# Side-chain replacements in an antibody Fv directed at a glycosyl hydrolase family 31 domain

The surface covered by the binder consisted of strands bearing aromatic and aliphatic side chains, bordered by loops carrying several charges. It belonged to a glycosyl hydrolase family 31 C-terminal domain-containing protein from Zoarces viviparus, of which the sequence studied may be a single domain. All structures and binding effects reported here were computed, not measured.

Target sequence: MKMFLFEIALWFDSLERKCEVLDTGDPIIRPLWWIANDDEAAYKIDSQFLIGDDLMVAPVLEPGKQERDIYLPAGRWRSYKGEHFDKGPMYLTDYPVDLDEIAFFTWVH

Starting antibody Fv: VH: EVQLQQSGPELEKPGASVKISCKASGYTFTHSAMNWVKQSNGKSLEWIGNIRFKSGKTSYNQKFKGRATLTVDKSSSTAYMQLKSLTSEDSAVYYCAREMEYTTIMAYWGQGTTLTVSS VL: DIQMTQSPASLSASVGETVTITCRASKNIGLLLAWYQQKQGKSPQLLVYNAYYLAEGVPSRFSGSGSGTQFSLKINSLQPEDFGSYYCQHSTIYTSTFGGGTKLEIK

Predicted starting complex, target first:
């Protein structure tokens, strides 16, 4: 079964409820450049987005693919697998994502 | 320690092809690319392209597209650059450069391979 | 395509001096800029990446600065081993562009 943007939104609704205590009423879903307004690479990316201030989502949009390239803006990031990427900006090439996963990263500032 | 050993100097005639090798030893990063860089007259650096070690996916500088071919042999940890239809303008030193894992940063460089193209 | 303009093309300085090399991008590249050193007869070596971070083993007298379109490499208190050529570079997962280089010579 192919995962659509609608199913992705439902999955993140569960995560949003966990993070609602931290939100202040700003738009919940934001473009990647929201946290990287000086970053030209971030302006060009429409396949990664933010939930709240510090949760970045990078869904695999192509059916059947189990990898994607991911851009991490400046700062420190923690992956959903517990990986640490402390020297952004950086690209993650061919980042593995199982068919029933959605990749997400927490911006640690 | 990551080390990149390139094949030796090449002397070729115009119109020929050449294939330069770059063998990696030490740690091998599965999520990195091998880049190829041309240096003319000991001065100008020019990116030729890269190849991702795991997937074999390539990106090329438009200037070299159609003439340069990048490949990898995973079993020998060796990357190759083939350059065809050589002219005297192809006389240069060619470097392989491997990225730090998960980055586009060329942290590891080979010793260079000198190519001379003359009649 | 993005062009990287590096200045000066050459520079003479004495041991102990402080020098600055600049690099200008034709478009805003954020922090995606690296600096390399190449000594005579050797391969390039990474000095600075992501505009600011020193590569492993690089002395603290080297520092990078800038963002967007204007970047600098500063070398404090030049040592004899610092003479050679310096290159800036912008890269993405699809493309890479080098500056024209700066040759740093002993006065």
């Amino acid at each position: 079964m192919k995962m659509f943007l609608f199913e992705i939104a439902l999955w993140f609704d569960s995560l949003e409820r966990k993070c609602e205590v931290l939100d202040t009423g700003d738009p919940i879903i934001r473009p990647l450049w929201w946290i990287a307004n000086d970053d030209e690479a971030a302006y060009k990316i429409d396949s990664q987005f933010l939930i709240g201030d510090d949760l970045m989502v990078a869904p695999v949009l192509e059916p059947g693919k189990q990898e994607r390239d991911i851009y991490l803006p400046a700062g420190r990031w923690r992956s959903y697998k517990g990986e640490h990427f402390d020297k952004g900006p950086m690209y993650l090439t061919d980042y593995p994502v199982d068919l029933d996963e959605i990749a997400f990263f927490t911006w640690v500032h | 320690e990551v080390q990149l050993q390139q094949s030796g100097p090449e002397l070729e005639k115009p119109g020929a092809s050449v294939k330069i090798s770059c063998k990696a030893s030490g740690y091998t990063f599965t999520h990195s690319a091998m880049n190829w860089v041309k240096q003319s007259n000991g001065k100008s650096l020019e990116w030729i392209g890269n190849i991702r070690f795991k997937s074999g996916k390539t990106s090329y500088n438009q200037k070299f597209k159609g003439r340069a071919t990048l490949t990898v042999d995973k079993s020998s940890s060796t990357a190759y650059m083939q350059l065809k239809s050589l002219t005297s303008e192809d006389s240069a030193v060619y470097y392989c450069a491997r990225e730090m894992e998960y980055t586009t940063i060329m942290a590891y460089w080979g010793q260079g391979t000198t190519l001379t193209v003359s009649s | 395509d993005i062009q990287m303009t590096q200045s000066p093309a050459s520079l003479s300085a004495s041991v102990g001096e402080t020098v600055t090399i600049t690099c200008r991008a034709s478009k805003n590249i954020g922090l995606l800029l690296a600096w390399y050193q190449q000594k005579q007869g050797k391969s390039p070596q990474l000095l600075v990446y992501n505009a600011y971070y020193l590569a492993e083993g690089v002395p603290s007298r080297f520092s990078g600065s800038g963002s967007g379109t204007q970047f600098s490499l500063k070398i404090n208190s030049l040592q004899p081993e610092d003479f050679g050529s310096y290159y800036c570079q912008h890269s993405t997962i699809y493309t890479s562009t080098f500056g024209g280089g700066t040759k740093l010579e002993i006065k």

The prefixes H: and L: mark the binder's heavy and light chains, each numbered sequentially, and unprefixed residues belong to the target. Each variant was built on and compared with the best design so far, termed the parent.

## H:Y102I

With H:Y102I, the binder was predicted to bind much less avidly. In the parent, H:Tyr102 of CDR-H3 lay against Phe85 and Leu92, a hydrophobic strand surface well suited to an aromatic ring. Isoleucine is also hydrophobic but is shorter and branched, and it may have covered this surface poorly. The variant could not be placed reliably on the target.

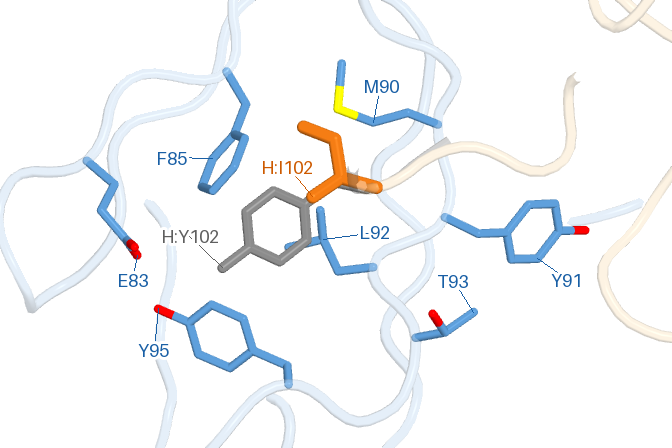
H:Y102I is shown near Phe85 and Leu92, with the old side chain in gray, the new one in orange and target residues in blue. Dashes in these pictures mark polar contacts in a single prediction; the text follows the consensus of the predictions, so the two can differ.

## H:Y102G

The H:Y102G variant was likewise expected to bind far more weakly than the parent, and its position on the target was uncertain. Glycine left no side chain to meet Phe85 and Leu92, and probably loosened the loop as well. The tyrosine was kept.

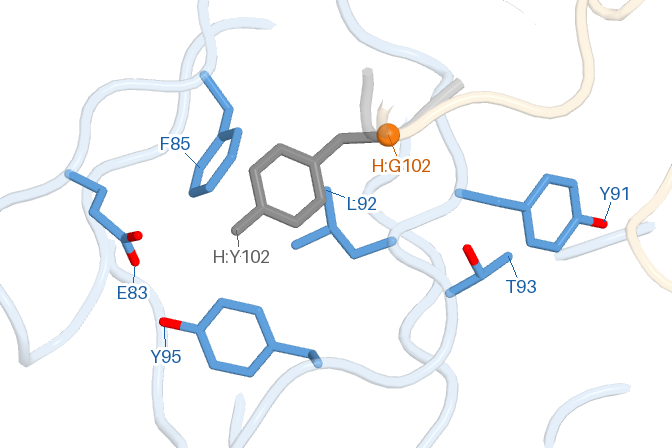
H:Y102G is shown with Phe85, Tyr91 and Leu92.

## L:I93F

Predicted affinity fell with L:I93F. The CDR-L3 isoleucine had rested against Asp69, Tyr91 and Thr93, where a larger, rigid ring may have been difficult to accommodate. No dependable model of the complex emerged to confirm this, and the parent stood.

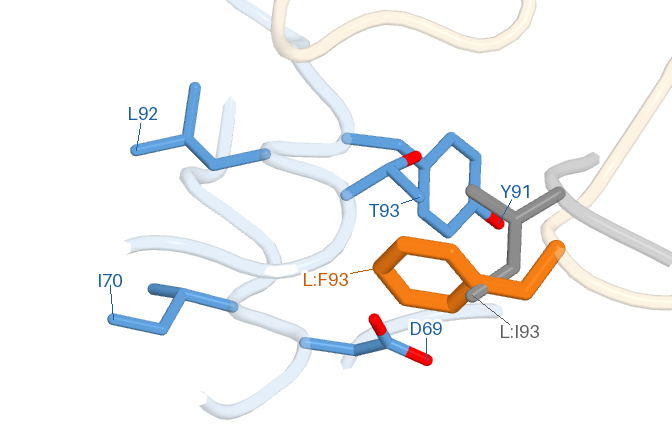
L:I93F is shown with Asp69, Tyr91 and Thr93.

## H:T103H

With H:T103H, the binder was expected to hold the target more avidly, and this variant became the parent. The CDR-H3 threonine had only grazed Tyr91, whereas the longer histidine lay against Lys87. In CDR-H2, H:Lys57 also gained salt bridges to Glu67 and Asp94, although it approached the like-charged Lys65. The benefit may therefore have been partly local and partly indirect.

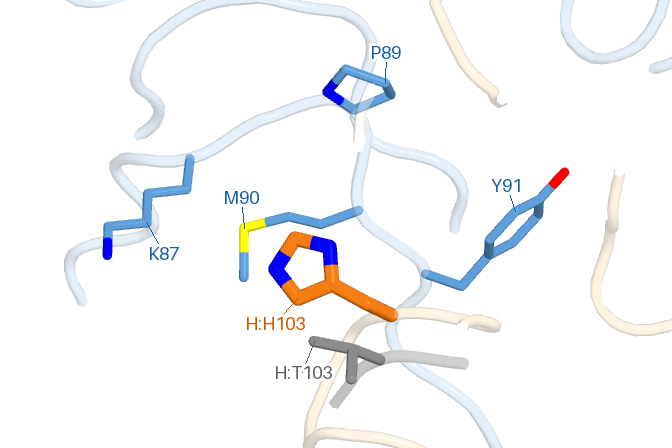
H:T103H is shown with Lys87, Pro89 and Tyr91.

## L:N28H

The L:N28H variant was predicted to bind more strongly than the parent and was carried forward. In CDR-L1, both asparagine and histidine lay against Asp38 and shared a main-chain hydrogen bond with Glu40, but histidine lacked the asparagine's bond to the Asp38 backbone. An imidazole might suit this acidic loop, although the contacts themselves did not explain the gain.

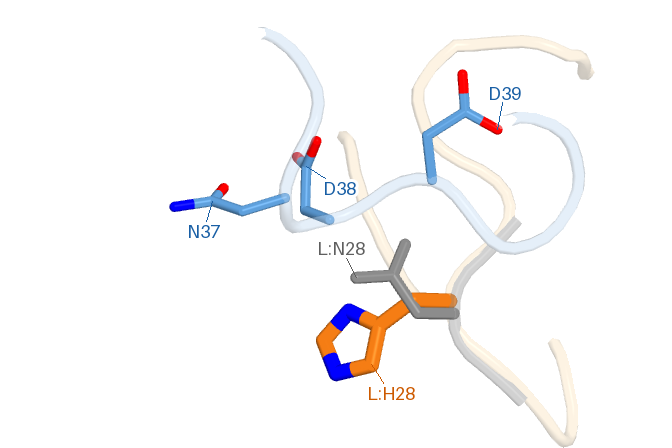
L:N28H is shown beside Asn37, Asp38 and Asp39.

## H:Y102V, H:T104F and L:Y49R

Computed affinity dropped sharply when H:Y102V, H:T104F and L:Y49R were combined. In this parent, H:Tyr102 contacted Phe85, Met90 and Leu92 and formed a main-chain hydrogen bond with Tyr91. H:Thr104 lay against Tyr91, and the framework residue L:Tyr49 hydrogen-bonded to Lys87.

The variant had no trustworthy binding geometry. Loss of the H:Tyr102 ring was a plausible cause given the earlier variants, but added bulk near Tyr91 or a positive charge near Lys87 could also have contributed.

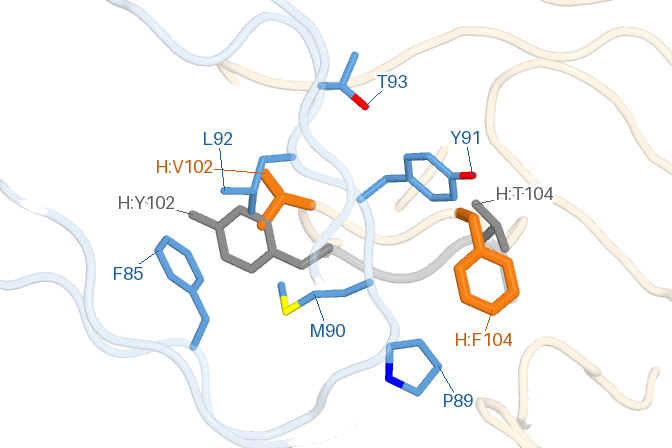
H:Y102V and H:T104F are shown with Phe85, Met90, Tyr91 and Leu92.

## H:S55L, L:T92Y and L:Y94W

With H:S55L, L:T92Y and L:Y94W, the binder was modelled as much less avid. Leucine in CDR-H2 exchanged the serine's hydrogen bond to Asp94 for packing against Glu67 and Asp94, a poor chemical match for carboxylates. In CDR-L3, L:Tyr92 retained the contact with Tyr91 and added Ala41, while L:Trp94 lost the tyrosine's slight contact with Asp69.

Elsewhere, H:Lys54 gained a bond to the Asp94 backbone, but L:His28 no longer packed against Asp38 and L:Lys27 approached the like-charged Lys44. The loss could not be assigned to one replacement.

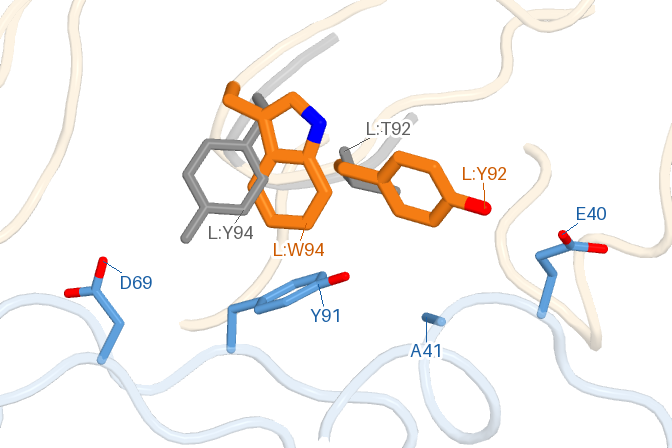
L:T92Y and L:Y94W are shown with Glu40, Ala41, Asp69 and Tyr91.

## H:Y102H, L:L32M and L:Y53N

The variant carrying H:Y102H, L:L32M and L:Y53N was expected to bind more weakly than the parent. Histidine preserved all the contacts of H:Tyr102, suggesting that a smaller ring could at least occupy the site. Methionine in CDR-L1 stayed on Pro89 but traded Tyr71 for Tyr91, and asparagine in CDR-L2 gave up the packing against Lys87. Any of the three may have been responsible, and none was retained.

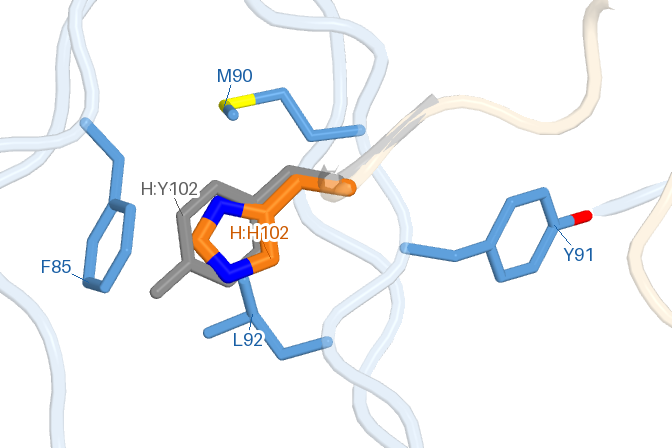
H:Y102H is shown with Phe85, Met90, Tyr91 and Leu92.

## L:I29V

Predicted affinity was essentially level after L:I29V. Both side chains made only marginal contact with Asp38 and Asp39, so shortening this CDR-L1 residue by one carbon apparently mattered little. The parent was kept.

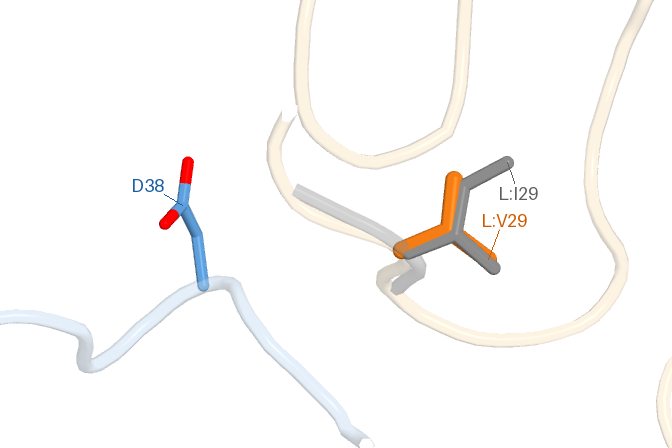
L:I29V is shown near Asp38.

## L:N50H

With L:N50H, the binder was predicted to be far less avid. The CDR-L2 asparagine had hydrogen-bonded to the backbone of both Lys87 and Pro89. Histidine kept the bond and packing at Pro89 but lost the bond to Lys87, and L:Tyr53 also lost its packing on that lysine. A new contact between L:Ile2 and Glu40 evidently did not compensate. The compact amide seemed to fit this loop better than a ring.

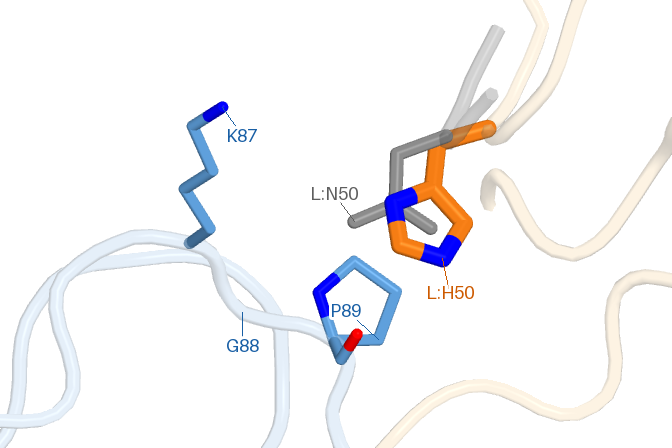
L:N50H is shown beside Lys87, Gly88 and Pro89.

## H:R52H, L:G30L and L:Y53F

The combination of H:R52H, L:G30L and L:Y53F was computed to bind much more weakly than the parent. H:Arg52 of CDR-H2 had formed salt bridges with Asp69 and Asp94 and lain against Thr93, a role that a shorter, mostly neutral histidine was unlikely to fill. L:Gly30 had shared a main-chain hydrogen bond with Asp38, where leucine might crowd the approach. Phenylalanine merely removed the hydroxyl from the ring that met Lys87. These explanations remained tentative, since the replacements were made together and the complex could not be modelled with confidence.

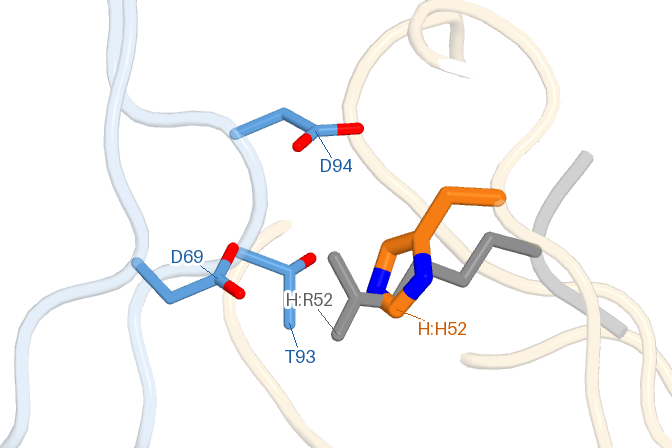
H:R52H is shown with Asp69, Thr93 and Asp94.

## H:H31N, L:H28N and L:Y94F

Expected affinity declined with H:H31N, L:H28N and L:Y94F. In CDR-H1, a hydrogen bond from the binder's backbone to Thr93 gave way to a glancing contact, while L:Phe94 brushed Asp69 much as tyrosine had. The restored L:Asn28 regained its bond to the Asp38 backbone. The decline agreed with the earlier preference for histidine there, although the other two replacements could have shared in it.

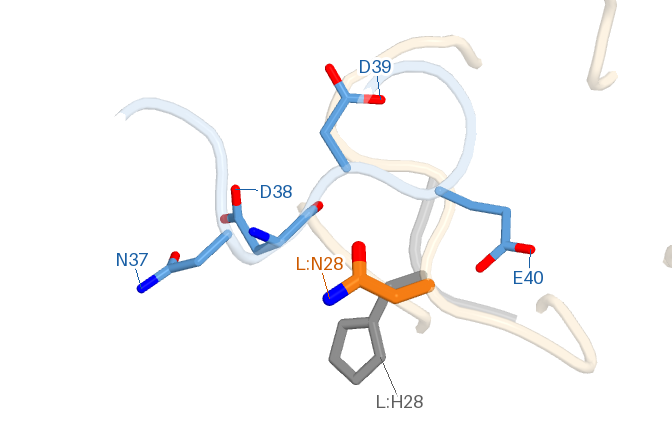
L:H28N is shown with Asn37, Asp38, Asp39 and Glu40.

## L:L32A

With L:L32A, the binder was predicted to bind about as before, and the parent was retained. Leucine had lain against Tyr71 and Pro89, whereas alanine scarcely reached Pro89, and L:Thr92 also lost its contact with Tyr91. This packing apparently contributed little net affinity.

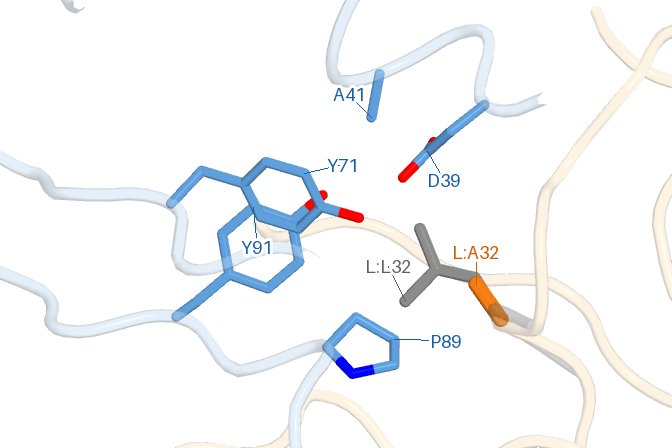
L:L32A is shown with Tyr71, Pro89 and Tyr91.

## H:S55N, H:I105V and L:Y53I

The variant bearing H:S55N, H:I105V and L:Y53I was expected to bind more strongly, and it became the parent. Asparagine preserved the hydrogen bond to Asp94, and isoleucine preserved the packing against Lys87. Neither residue at H:105 in CDR-H3 made lasting contact with the target.

H:Lys57 exchanged its salt bridge with Asp94 for one with Asp69 and moved away from Lys65, while L:Tyr49 lost its bond to Lys87. Relief of charge repulsion may have helped, but no single replacement could be credited.

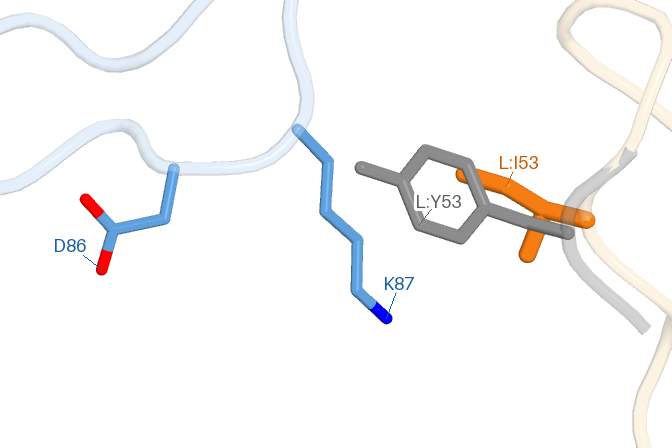
L:Y53I is shown beside Asp86 and Lys87.

## L:L32A in the new parent

Predicted affinity was again level with L:L32A, and the leucine stayed. As before, alanine left Tyr71 and only skimmed Pro89, and L:Thr92 lost Tyr91. L:Leu31 gained a contact with Ala74, while H:Lys57 lost its bridge to Asp69 and returned toward Lys65. That this shift carried no evident cost argued against a decisive role for the lysine.

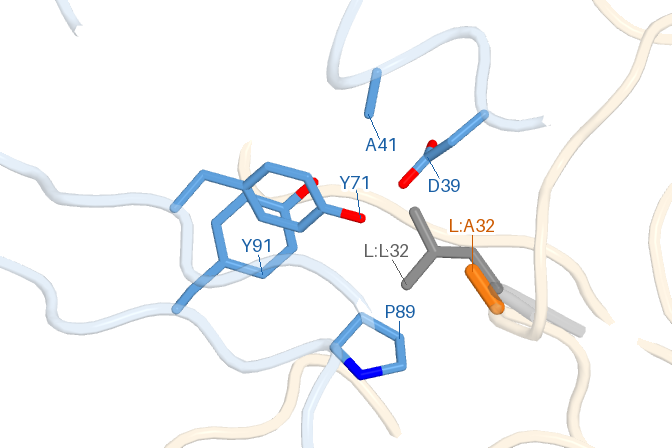
L:L32A is shown with Asp39, Tyr71, Pro89 and Tyr91.

## L:L32F

With L:L32F, the binder was modelled as far less avid. Phenylalanine retained Tyr71 and Pro89 and added Asp39 and Tyr91. However, H:His103 lost a hydrogen bond that it made to the Pro89 backbone in this parent, and H:Lys57 again left Asp69 and neared Lys65. H:Lys54 gained bonds to Glu67 and the Asp94 backbone. Since alanine was tolerated, the site appeared to have a size limit, with the ring probably disturbing neighbouring contacts.

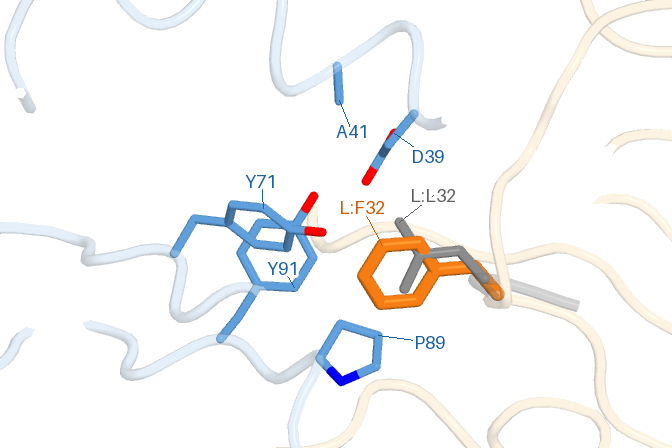
L:L32F is shown with Asp39, Tyr71, Pro89 and Tyr91.

## L:Y94P

The L:Y94P variant was predicted to bind much more weakly than the parent. The tyrosine had made only slight contact with Asp69, and proline made no steady contact at all. Its neighbours L:Thr92 and L:Ile93 lost their packing on Tyr91 and Asp69, respectively, and H:Lys57 lost its bridge to Asp69. H:Lys54 gained bonds to Glu67 and the Asp94 backbone, and L:Leu32 reached Tyr91. Proline restricts the main chain and may have distorted CDR-L3, which would explain so large an effect at a peripheral position.

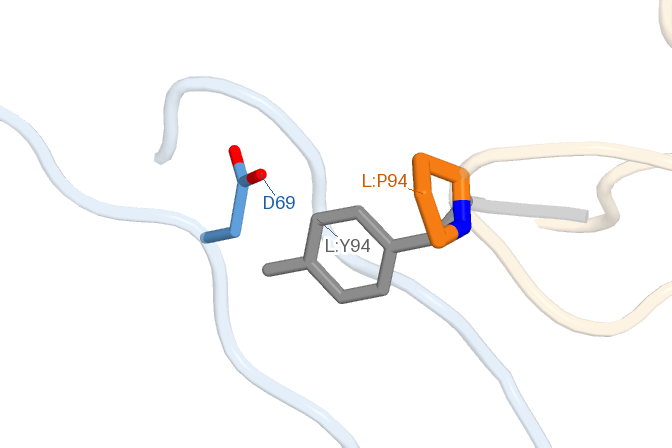
L:Y94P is shown near Asp69.

## The resulting design and the preferences of the target

The best design carried H:S55N, H:T103H, H:I105V, L:N28H and L:Y53I. It was predicted to bind far better than the starting Fv, with a confidently modelled interface.

Final antibody Fv: VH: EVQLQQSGPELEKPGASVKISCKASGYTFTHSAMNWVKQSNGKSLEWIGNIRFKNGKTSYNQKFKGRATLTVDKSSSTAYMQLKSLTSEDSAVYYCAREMEYHTVMAYWGQGTTLTVSS VL: DIQMTQSPASLSASVGETVTITCRASKHIGLLLAWYQQKQGKSPQLLVYNAYILAEGVPSRFSGSGSGTQFSLKINSLQPEDFGSYYCQHSTIYTSTFGGGTKLEIK

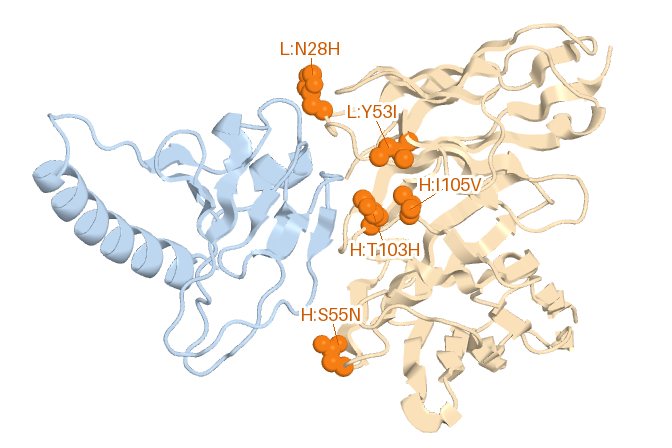
The whole final complex is shown with the target in pale blue, the binder in pale orange and the side chains that differ from the start as orange spheres.

The predictions favored a ring, preferably tyrosine, at H:102 over Phe85, Met90 and Leu92. Along the Lys87 to Pro89 loop, they favored asparagine at L:50 for its two backbone hydrogen bonds and histidine at H:103, with a hydrophobic side chain at L:53 against the lysine. Histidine was preferred at L:28 beside Asp38, and isoleucine over phenylalanine at L:93. On evidence from combined replacements only, the acidic pair Asp69 and Asp94 appeared to suit arginine at H:52 and a small hydrogen-bonding residue at H:55.

Smaller side chains were tolerated at L:29 and L:32. The predictions weighed against small or branched aliphatic residues at H:102, larger rings at L:32, L:50 and L:93, and proline at L:94. Additional contacts were no guarantee of predicted gain, particularly when they came at the expense of existing hydrogen bonds to the target's backbone.